# A nanobody against the monooxygenase YcnE

The nanobody covered a surface of YcnE, a monooxygenase from Enterobacterales, where helices run beside a β-strand. Hydrophobic side chains lay between them, bordered by polar and mostly acidic residues.

Target sequence: MSEVRIVATLIAKPEHKAAIHSAVERVVEPSRQEMGNIQYDLHEEIGHKGTYVFFEVWASQEAVDRHNNTVHFQNFVKEVEGKLETLDIKVLHQIA

Starting nanobody: EVQLVESGGGLVQAGGSLRLSCVASGITIGSNIMAWYRQPPGNERDWVATIIGETTFYADSVKGRFTVSRDNAKNTLYLQMNSLEPEDTATYYCWDINYAIWGQGTLVTVSS

This is the structural model for those sequences.
Amino acid sequence: MSEVRIVATLIAKPEHKAAIHSAVERVVEPSRQEMGNIQYDLHEEIGHKGTYVFFEVWASQEAVDRHNNTVHFQNFVKEVEGKLETLDIKVLHQIA
Amino acid sequence: EVQLVESGGGLVQAGGSLRLSCVASGITIGSNIMAWYRQPPGNERDWVATIIGETTFYADSVKGRFTVSRDNAKNTLYLQMNSLEPEDTATYYCWDINYAIWGQGTLVTVSS
Repeated sequence: MSEVRIVATLIAKPEHKAAIHSAVERVVEPSRQEMGNIQYDLHEEIGHKGTYVFFEVWASQEAVDRHNNTVHFQNFVKEVEGKLETLDIKVLHQIA
Repeated sequence: EVQLVESGGGLVQAGGSLRLSCVASGITIGSNIMAWYRQPPGNERDWVATIIGETTFYADSVKGRFTVSRDNAKNTLYLQMNSLEPEDTATYYCWDINYAIWGQGTLVTVSS
């Protein structure tokens, strides 16, 4: 099993929507530039302002580990600390 | 072989406390993204808390009552649960997101 597929859902606290929006947008391009990133797409859920969903595909677990240790990801984590109602991360394997 | 093993569950009265442990083997948990989830009887698995490096995130239902921490020397993730309520009754699971593995779960029963 080589590729790693992640769906991450973040729901901003109402008073922090603008800050979270900026943080999730800022992390996208640096993450796409990483070796081993295949897909890194940000979505806002229709009808639920402040709910963000990342679709990510990484070439390997090692690529995910490197991503988690990058400065841009660590800065992102600090930017969102204390500002989320929900943080849900699912790791998936493709079955069809 | 990578394994996560939860322990520390049991029967406790409302208002009481428990400390859950999740011991990892076959990996070093380090700064991995790890989480606690719980599954109440007859219900779906709900998110409880996540730790990324040293930063922690909590579901609103447990904020102020539960604390997640990790001890890298013991390769262990903890969940300290205080002011327990009957609604906290569930099987609690440790989850390492980086390696996509779950523990077996440990049952917490909170009696009124």

Residues are numbered sequentially along each chain, without an antibody numbering scheme. All structures and effects on binding came from prediction, with nothing measured in the laboratory.

At the start, the nanobody's CDR2 lay over target Val77 to Leu87, its framework met the strand at Thr86 to Asp88, and CDR3 reached from Gln61, Asp65 and Asn68 to Ile89 and Val91. Each mutant was compared with the parent sequence, the best design up to that point.

## 1. T56H + I97E

Swapped into the starting design, T56H + I97E greatly boosted predicted binding. In CDR3, Ile97 had rested against target Ile89 and Val91, whereas Glu97 hydrogen-bonded to target Asn68. In CDR2, His56 grazed target Glu81, where threonine had made no lasting contact. The new polar bond was a plausible cause, although the two mutations were not separated. This mutant became the parent sequence.

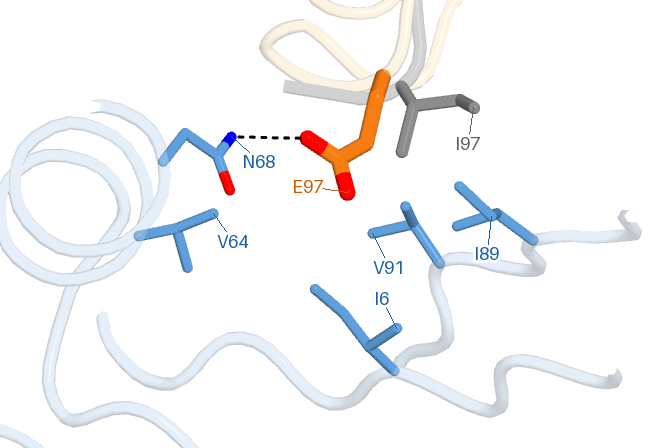
I97E near target Asn68, Ile89 and Val91, with the old side chain gray, the new one orange and target residues blue. Dashes in these pictures mark polar contacts in a single prediction; a bond that most other predictions lack is treated as absent in the text.

## 2. F57L + W95F + N98R

For F57L + W95F + N98R, predicted binding deteriorated. CDR2's Phe57 had spanned target Val77, Val80, Glu81, Leu84 and Leu87; leucine reached only Glu81. In CDR3, Phe95 only brushed target Ile89, where tryptophan had covered Ile89 and Val91. Arg98 formed a salt bridge with target Asp65, but binder Tyr37 and Glu97 lost their hydrogen bonds. Shrinking two aromatics probably cost more than the bridge returned.

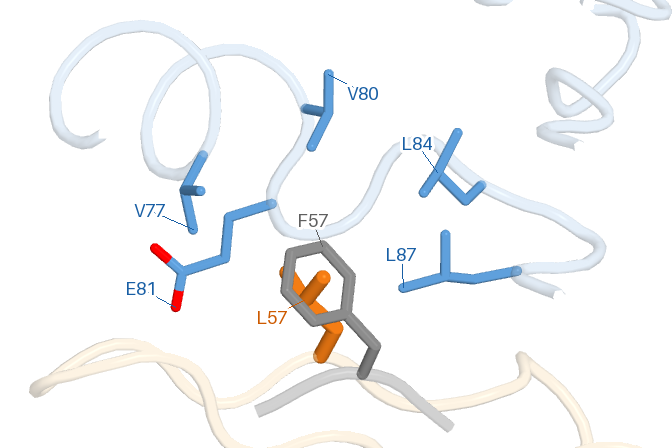
F57L beside target Val77, Val80, Glu81, Leu84 and Leu87.

## 3. I52V + E97Q + N98Q

The modelled interaction made by I52V + E97Q + N98Q kept about the strength of the parent sequence, which was retained. Val52 in CDR2 still touched target Val77, and Gln97 and Gln98 preserved the hydrogen bonds to target Asn68 and Asp65. This suggested that position 97 needed a hydrogen-bonding group more than a negative charge.

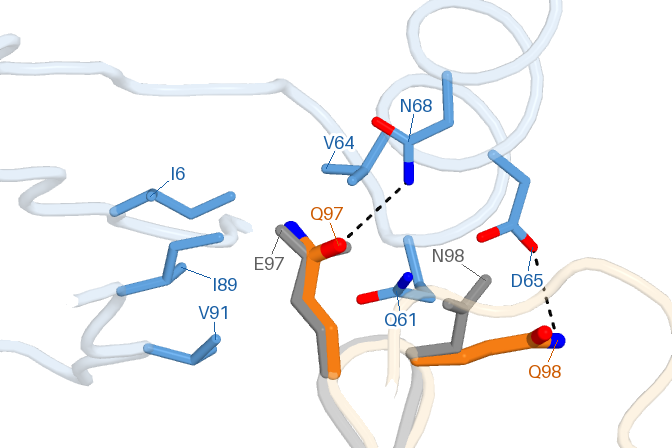
E97Q and N98Q near target Gln61, Asp65 and Asn68.

## 4. F57W + N98K

F57W + N98K seemed to hurt predicted binding badly. The mutant could not be placed reliably on the target, so its contacts were unknown. Tryptophan may have been too large for the hydrophobic site of binder Phe57, but lysine also replaced the asparagine bonded to target Asp65, and either could have been responsible.

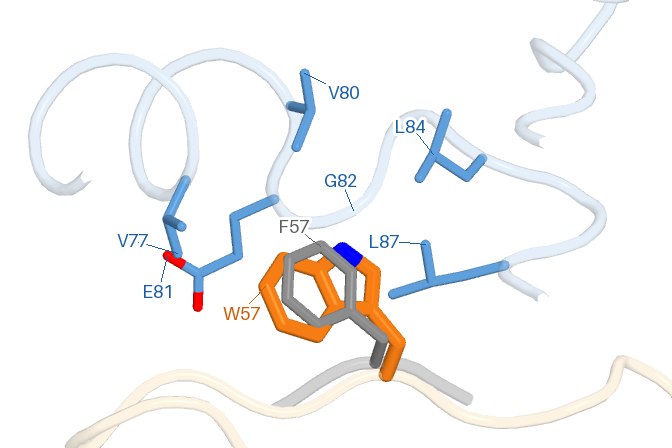
F57W with target Val77, Val80, Glu81, Leu84 and Leu87.

## 5. T55A

With T55A, computed binding improved relative to the parent sequence. Thr55 in CDR2 had touched target Val77 and Glu81. Alanine kept only Glu81, while neighboring His56 gained a backbone hydrogen bond to that residue. Removing the branched side chain probably let the loop settle more comfortably against the target. The mutation was carried forward.

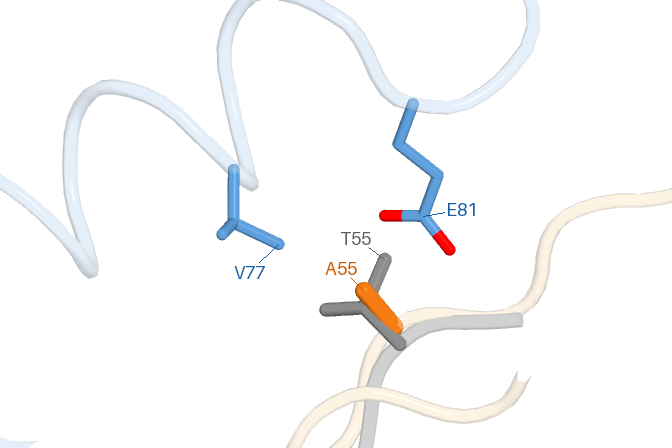
T55A next to target Val77 and Glu81.

## 6. I52M + H56V + F57L

Introduced into the parent sequence, I52M + H56V + F57L severely impaired predicted binding, and no dependable binding mode emerged. All three mutations fell in CDR2, at residues that had touched target Val77, bonded to Glu81 and covered the patch around Leu87. Leu57 had lost contacts in mutant 2, which made it a suspect without clearing the others.

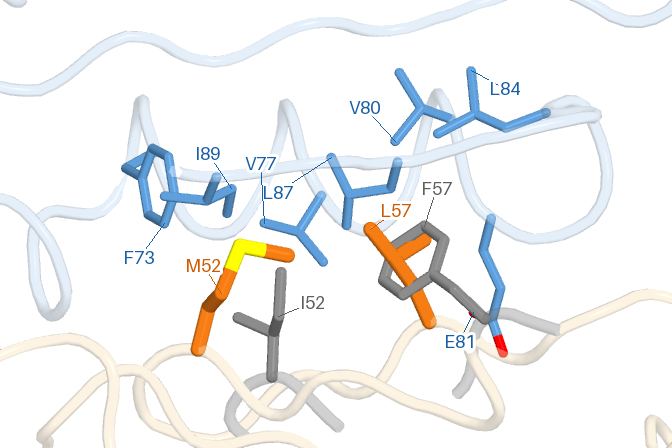
F57L and I52M near target Phe73, Val77, Val80 and Leu87.

## 7. G53N

For G53N, predicted binding remained essentially unchanged. Gly53 in CDR2 had no persistent contact, and asparagine only skimmed target Asn68 and Gln74. The position apparently had room for a side chain but little for it to engage, so glycine stayed.

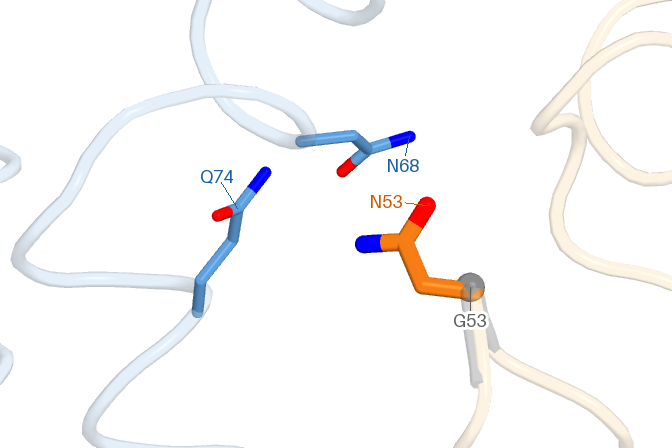
G53N beside target Asn68 and Gln74.

## 8. G30S + N32D + N98S

The modelled interaction of G30S + N32D + N98S gained strength over the parent sequence. CDR1 positions 30 and 32 made no stable target contact before or after. Ser98 kept the hydrogen bond to target Asp65 but gave up asparagine's backbone bond to Gln61, and binder Ile33 gained contact with target Asn68. A smaller donor may have allowed a closer fit, though CDR1 could have contributed indirectly. All three mutations were kept.

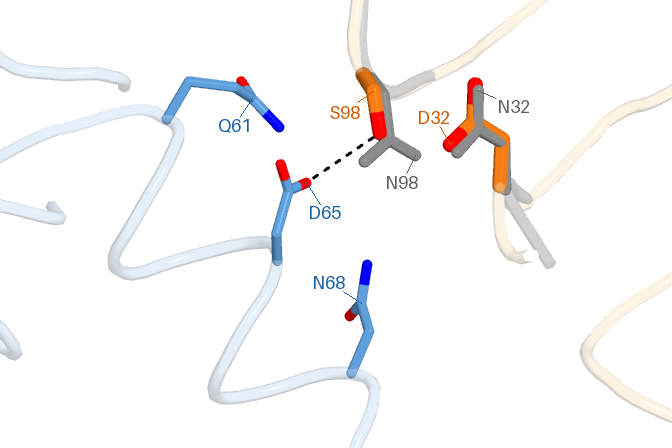
N98S and N32D with target Gln61, Asp65 and Asn68.

## 9. F57W + A59I + S98I

F57W + A59I + S98I appeared to harm predicted binding considerably. Trp57 retained phenylalanine's contacts and added a hydrogen bond to the backbone of target Val80, while Ile59 in CDR2, like alanine, only grazed target Glu85. Ile98 lay against target Gln61, Val64 and Asp65, with a backbone bond to Gln61, but could not replace serine's bond to Asp65. The links from binder His56 to target Glu81 and binder Asp60 to target Lys13 also vanished. These polar losses may have outweighed the added packing.

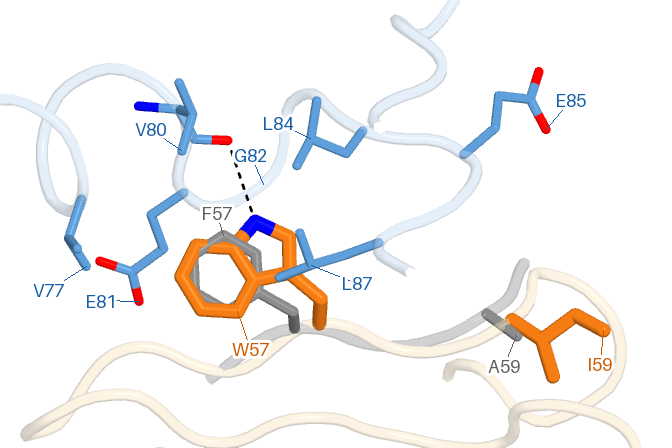
F57W and A59I near target Val80, Leu84, Glu85 and Leu87.

## 10. H56Y + F57R

With H56Y + F57R, computed binding weakened sharply, and the nanobody's position became uncertain. Arginine brought a charge to the largely hydrophobic site that binder Phe57 had filled, a likely mismatch. Tyrosine's share, at the position bonded to target Glu81, could not be separated.

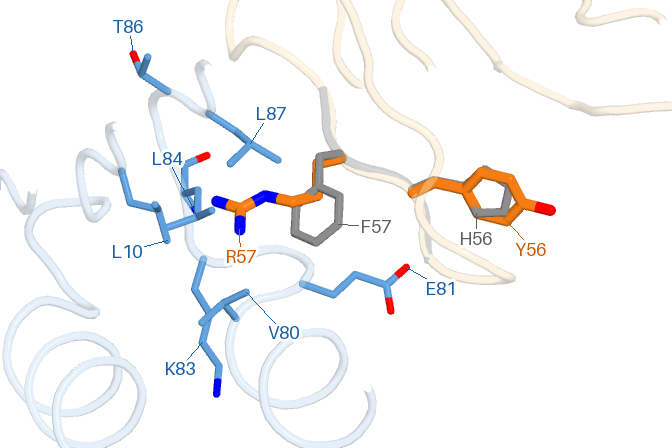
F57R and H56Y, overlaid on the earlier design's pose, near target Val80, Glu81, Leu84 and Leu87.

## 11. I33A + F57W

Placed in the parent sequence, I33A + F57W drastically reduced predicted binding and left no trustworthy model of the complex. Ile33 in CDR1 had leaned on target Asn68 and Phe73, which alanine was probably too short to reach. Trp57 had now appeared in three much poorer mutants, though never alone.

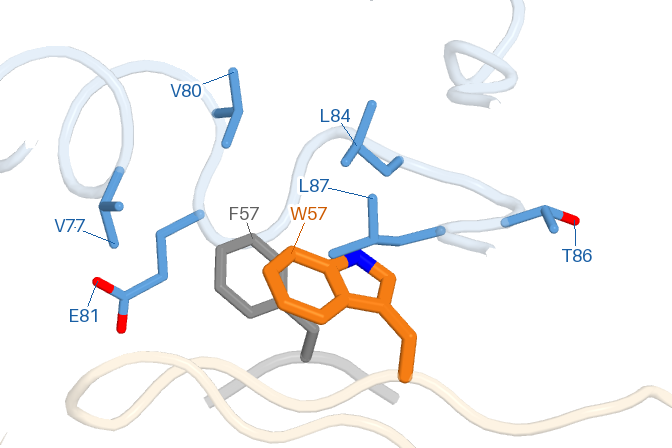
F57W among target Val77, Val80, Glu81, Leu84 and Leu87.

## 12. S98F

For S98F, predicted binding deteriorated steeply. The ring rested against target Gln61 and Asp65, but serine's hydrogen bond to Asp65 was gone, as was the contact between binder Ile33 and target Asn68. This single mutation suggested that a bulky nonpolar group was a poor partner for the target's carboxylate.

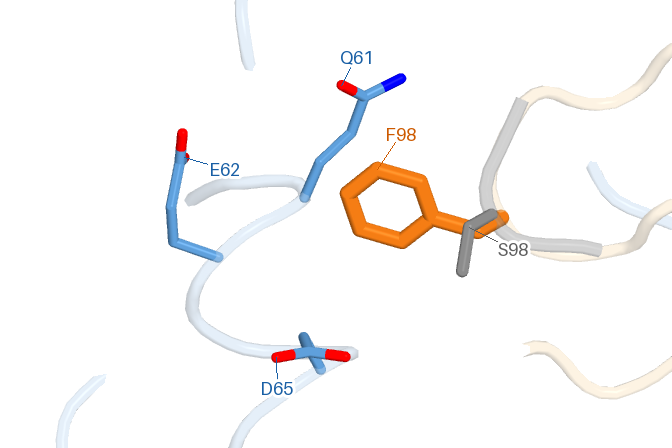
S98F beside target Gln61, Glu62 and Asp65.

## 13. E97Y

The modelled interaction made by E97Y lost much of the parent sequence's strength. Tyrosine lay against target Ile89 and Val91, much as the original isoleucine had, and did not bond to Asn68. Binder Tyr37 also lost its hydrogen bond to target Asp88, Asp60 its salt bridge to Lys13, and Trp95 its contact with Ile89. Glutamate thus seemed to help seat the whole nanobody, despite lying near the like-charged target Asp65.

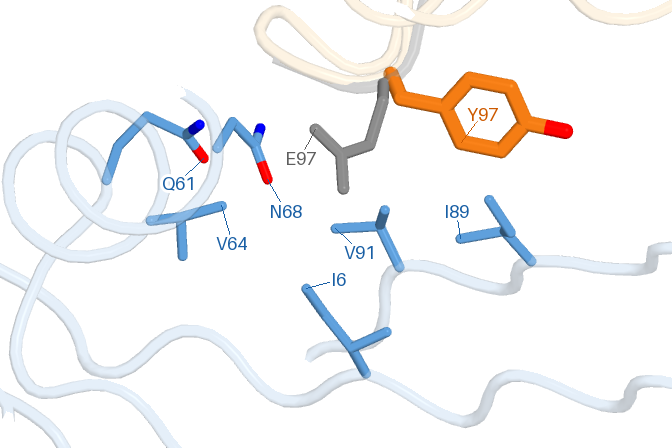
E97Y with target Asn68, Ile89 and Val91.

## 14. H56T + E97I

H56T + E97I, which reversed the first mutant's changes, seemed very damaging to predicted binding. Thr56 kept the backbone bond to target Glu81. Ile97 touched target Ile89 but abandoned Asn68, while binder Ser98 lost its bond to target Asp65 and Trp95 its contact with Val91. Together with E97Y, this pointed to position 97 as the likelier cause.

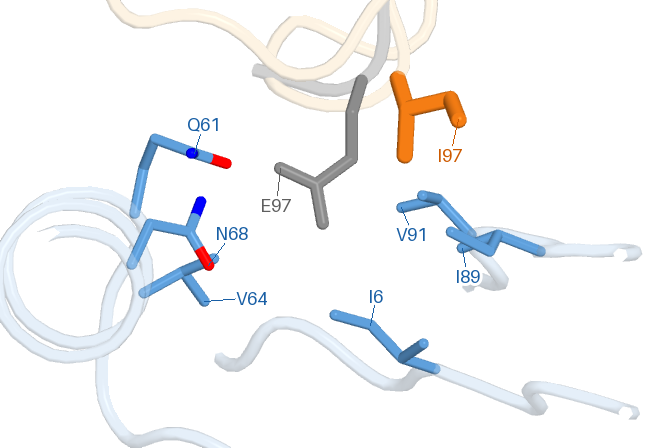
E97I with target Asn68, Ile89 and Val91.

## 15. A55N + H56R + S98Y

With A55N + H56R + S98Y, computed binding fell far below that of the parent sequence. Asn55 touched target Val77 instead of Glu81, and Arg56 merely brushed Glu81, losing the backbone bond and forming no salt bridge. Tyr98 leaned on target Gln61 without bonding to Asp65. Both CDR2 and CDR3 had lost a polar anchor, and either loss could have mattered.

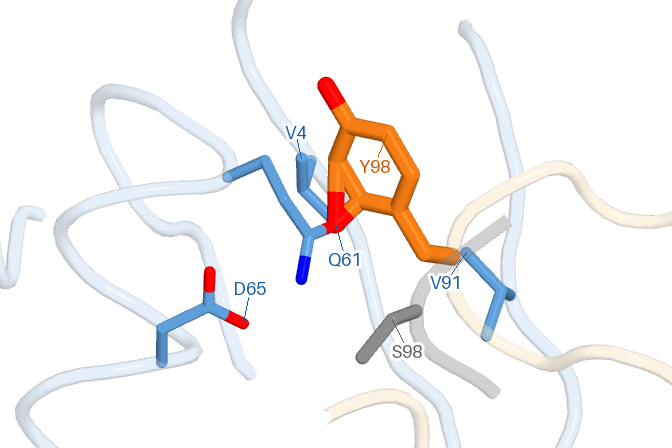
S98Y near target Gln61, Asp65 and Val91.

## 16. T50I

Swapped into the parent sequence, T50I impaired predicted binding. This CDR2 position touched target Leu87 with either side chain. Binder Ile52 gained contact with target Phe73, but framework Tyr37 lost its hydrogen bond to target Asp88. The larger isoleucine may have nudged the framework away from the strand.

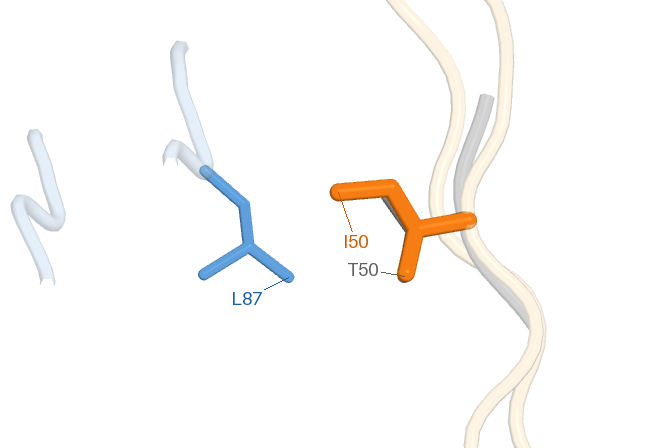
T50I against target Leu87.

## 17. A55K + E97H + S98Y

For A55K + E97H + S98Y, predicted binding dropped markedly, with no reliable docking to inspect. Lysine replaced the small alanine beside target Glu81, and rings replaced the CDR3 side chains bonded to target Asn68 and Asp65. Earlier aromatics at 97 and 98 made those positions plausible causes, though none of the mutations was isolated.

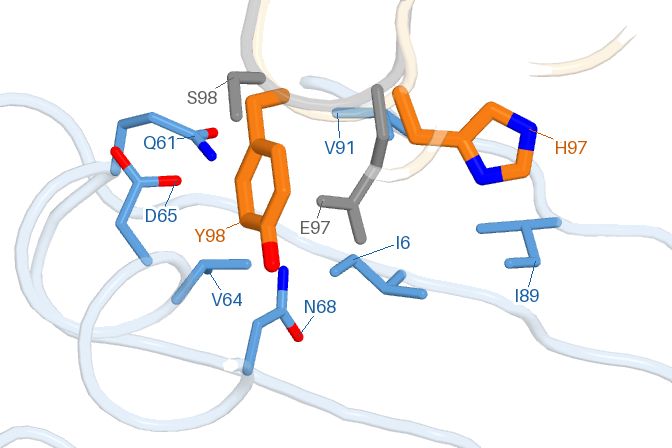
E97H and S98Y, overlaid on the earlier design's pose, near target Gln61, Asp65 and Asn68.

## What the predictions favored on this target

Mutant 8 was the best design overall, carrying G30S + N32D + T55A + T56H + I97E + N98S. Its interface was modelled confidently, and its predicted binding was far better than the starting nanobody's.

Final nanobody: EVQLVESGGGLVQAGGSLRLSCVASGITISSDIMAWYRQPPGNERDWVATIIGEAHFYADSVKGRFTVSRDNAKNTLYLQMNSLEPEDTATYYCWDESYAIWGQGTLVTVSS

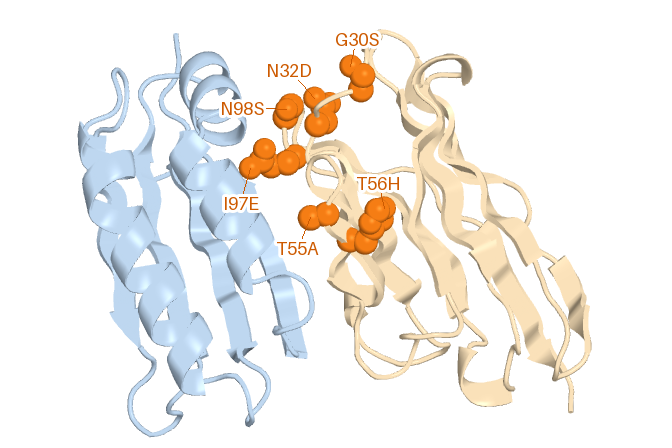
The final complex, with the target pale blue, the binder pale orange and side chains that differ from the start as orange spheres.

At the target's polar helical edge, the predictions favored hydrogen bonds from CDR3: glutamate, or apparently glutamine, at 97 for target Asn68, and a small donor such as serine at 98 for target Asp65. Over the hydrophobic patch from target Val77 to Leu87, they favored keeping Phe57, although its replacements always came with other mutations. Nearby, alanine was preferred to threonine at 55, and threonine to isoleucine at 50.

Binder Ile33 on target Phe73, Trp95 on Ile89 and Val91, and framework Trp47 and Tyr37 along the strand completed the main contacts, though none was tested alone. The changes to avoid were aromatic or nonpolar side chains at 97 and 98, and added bulk that disturbed existing hydrogen bonds.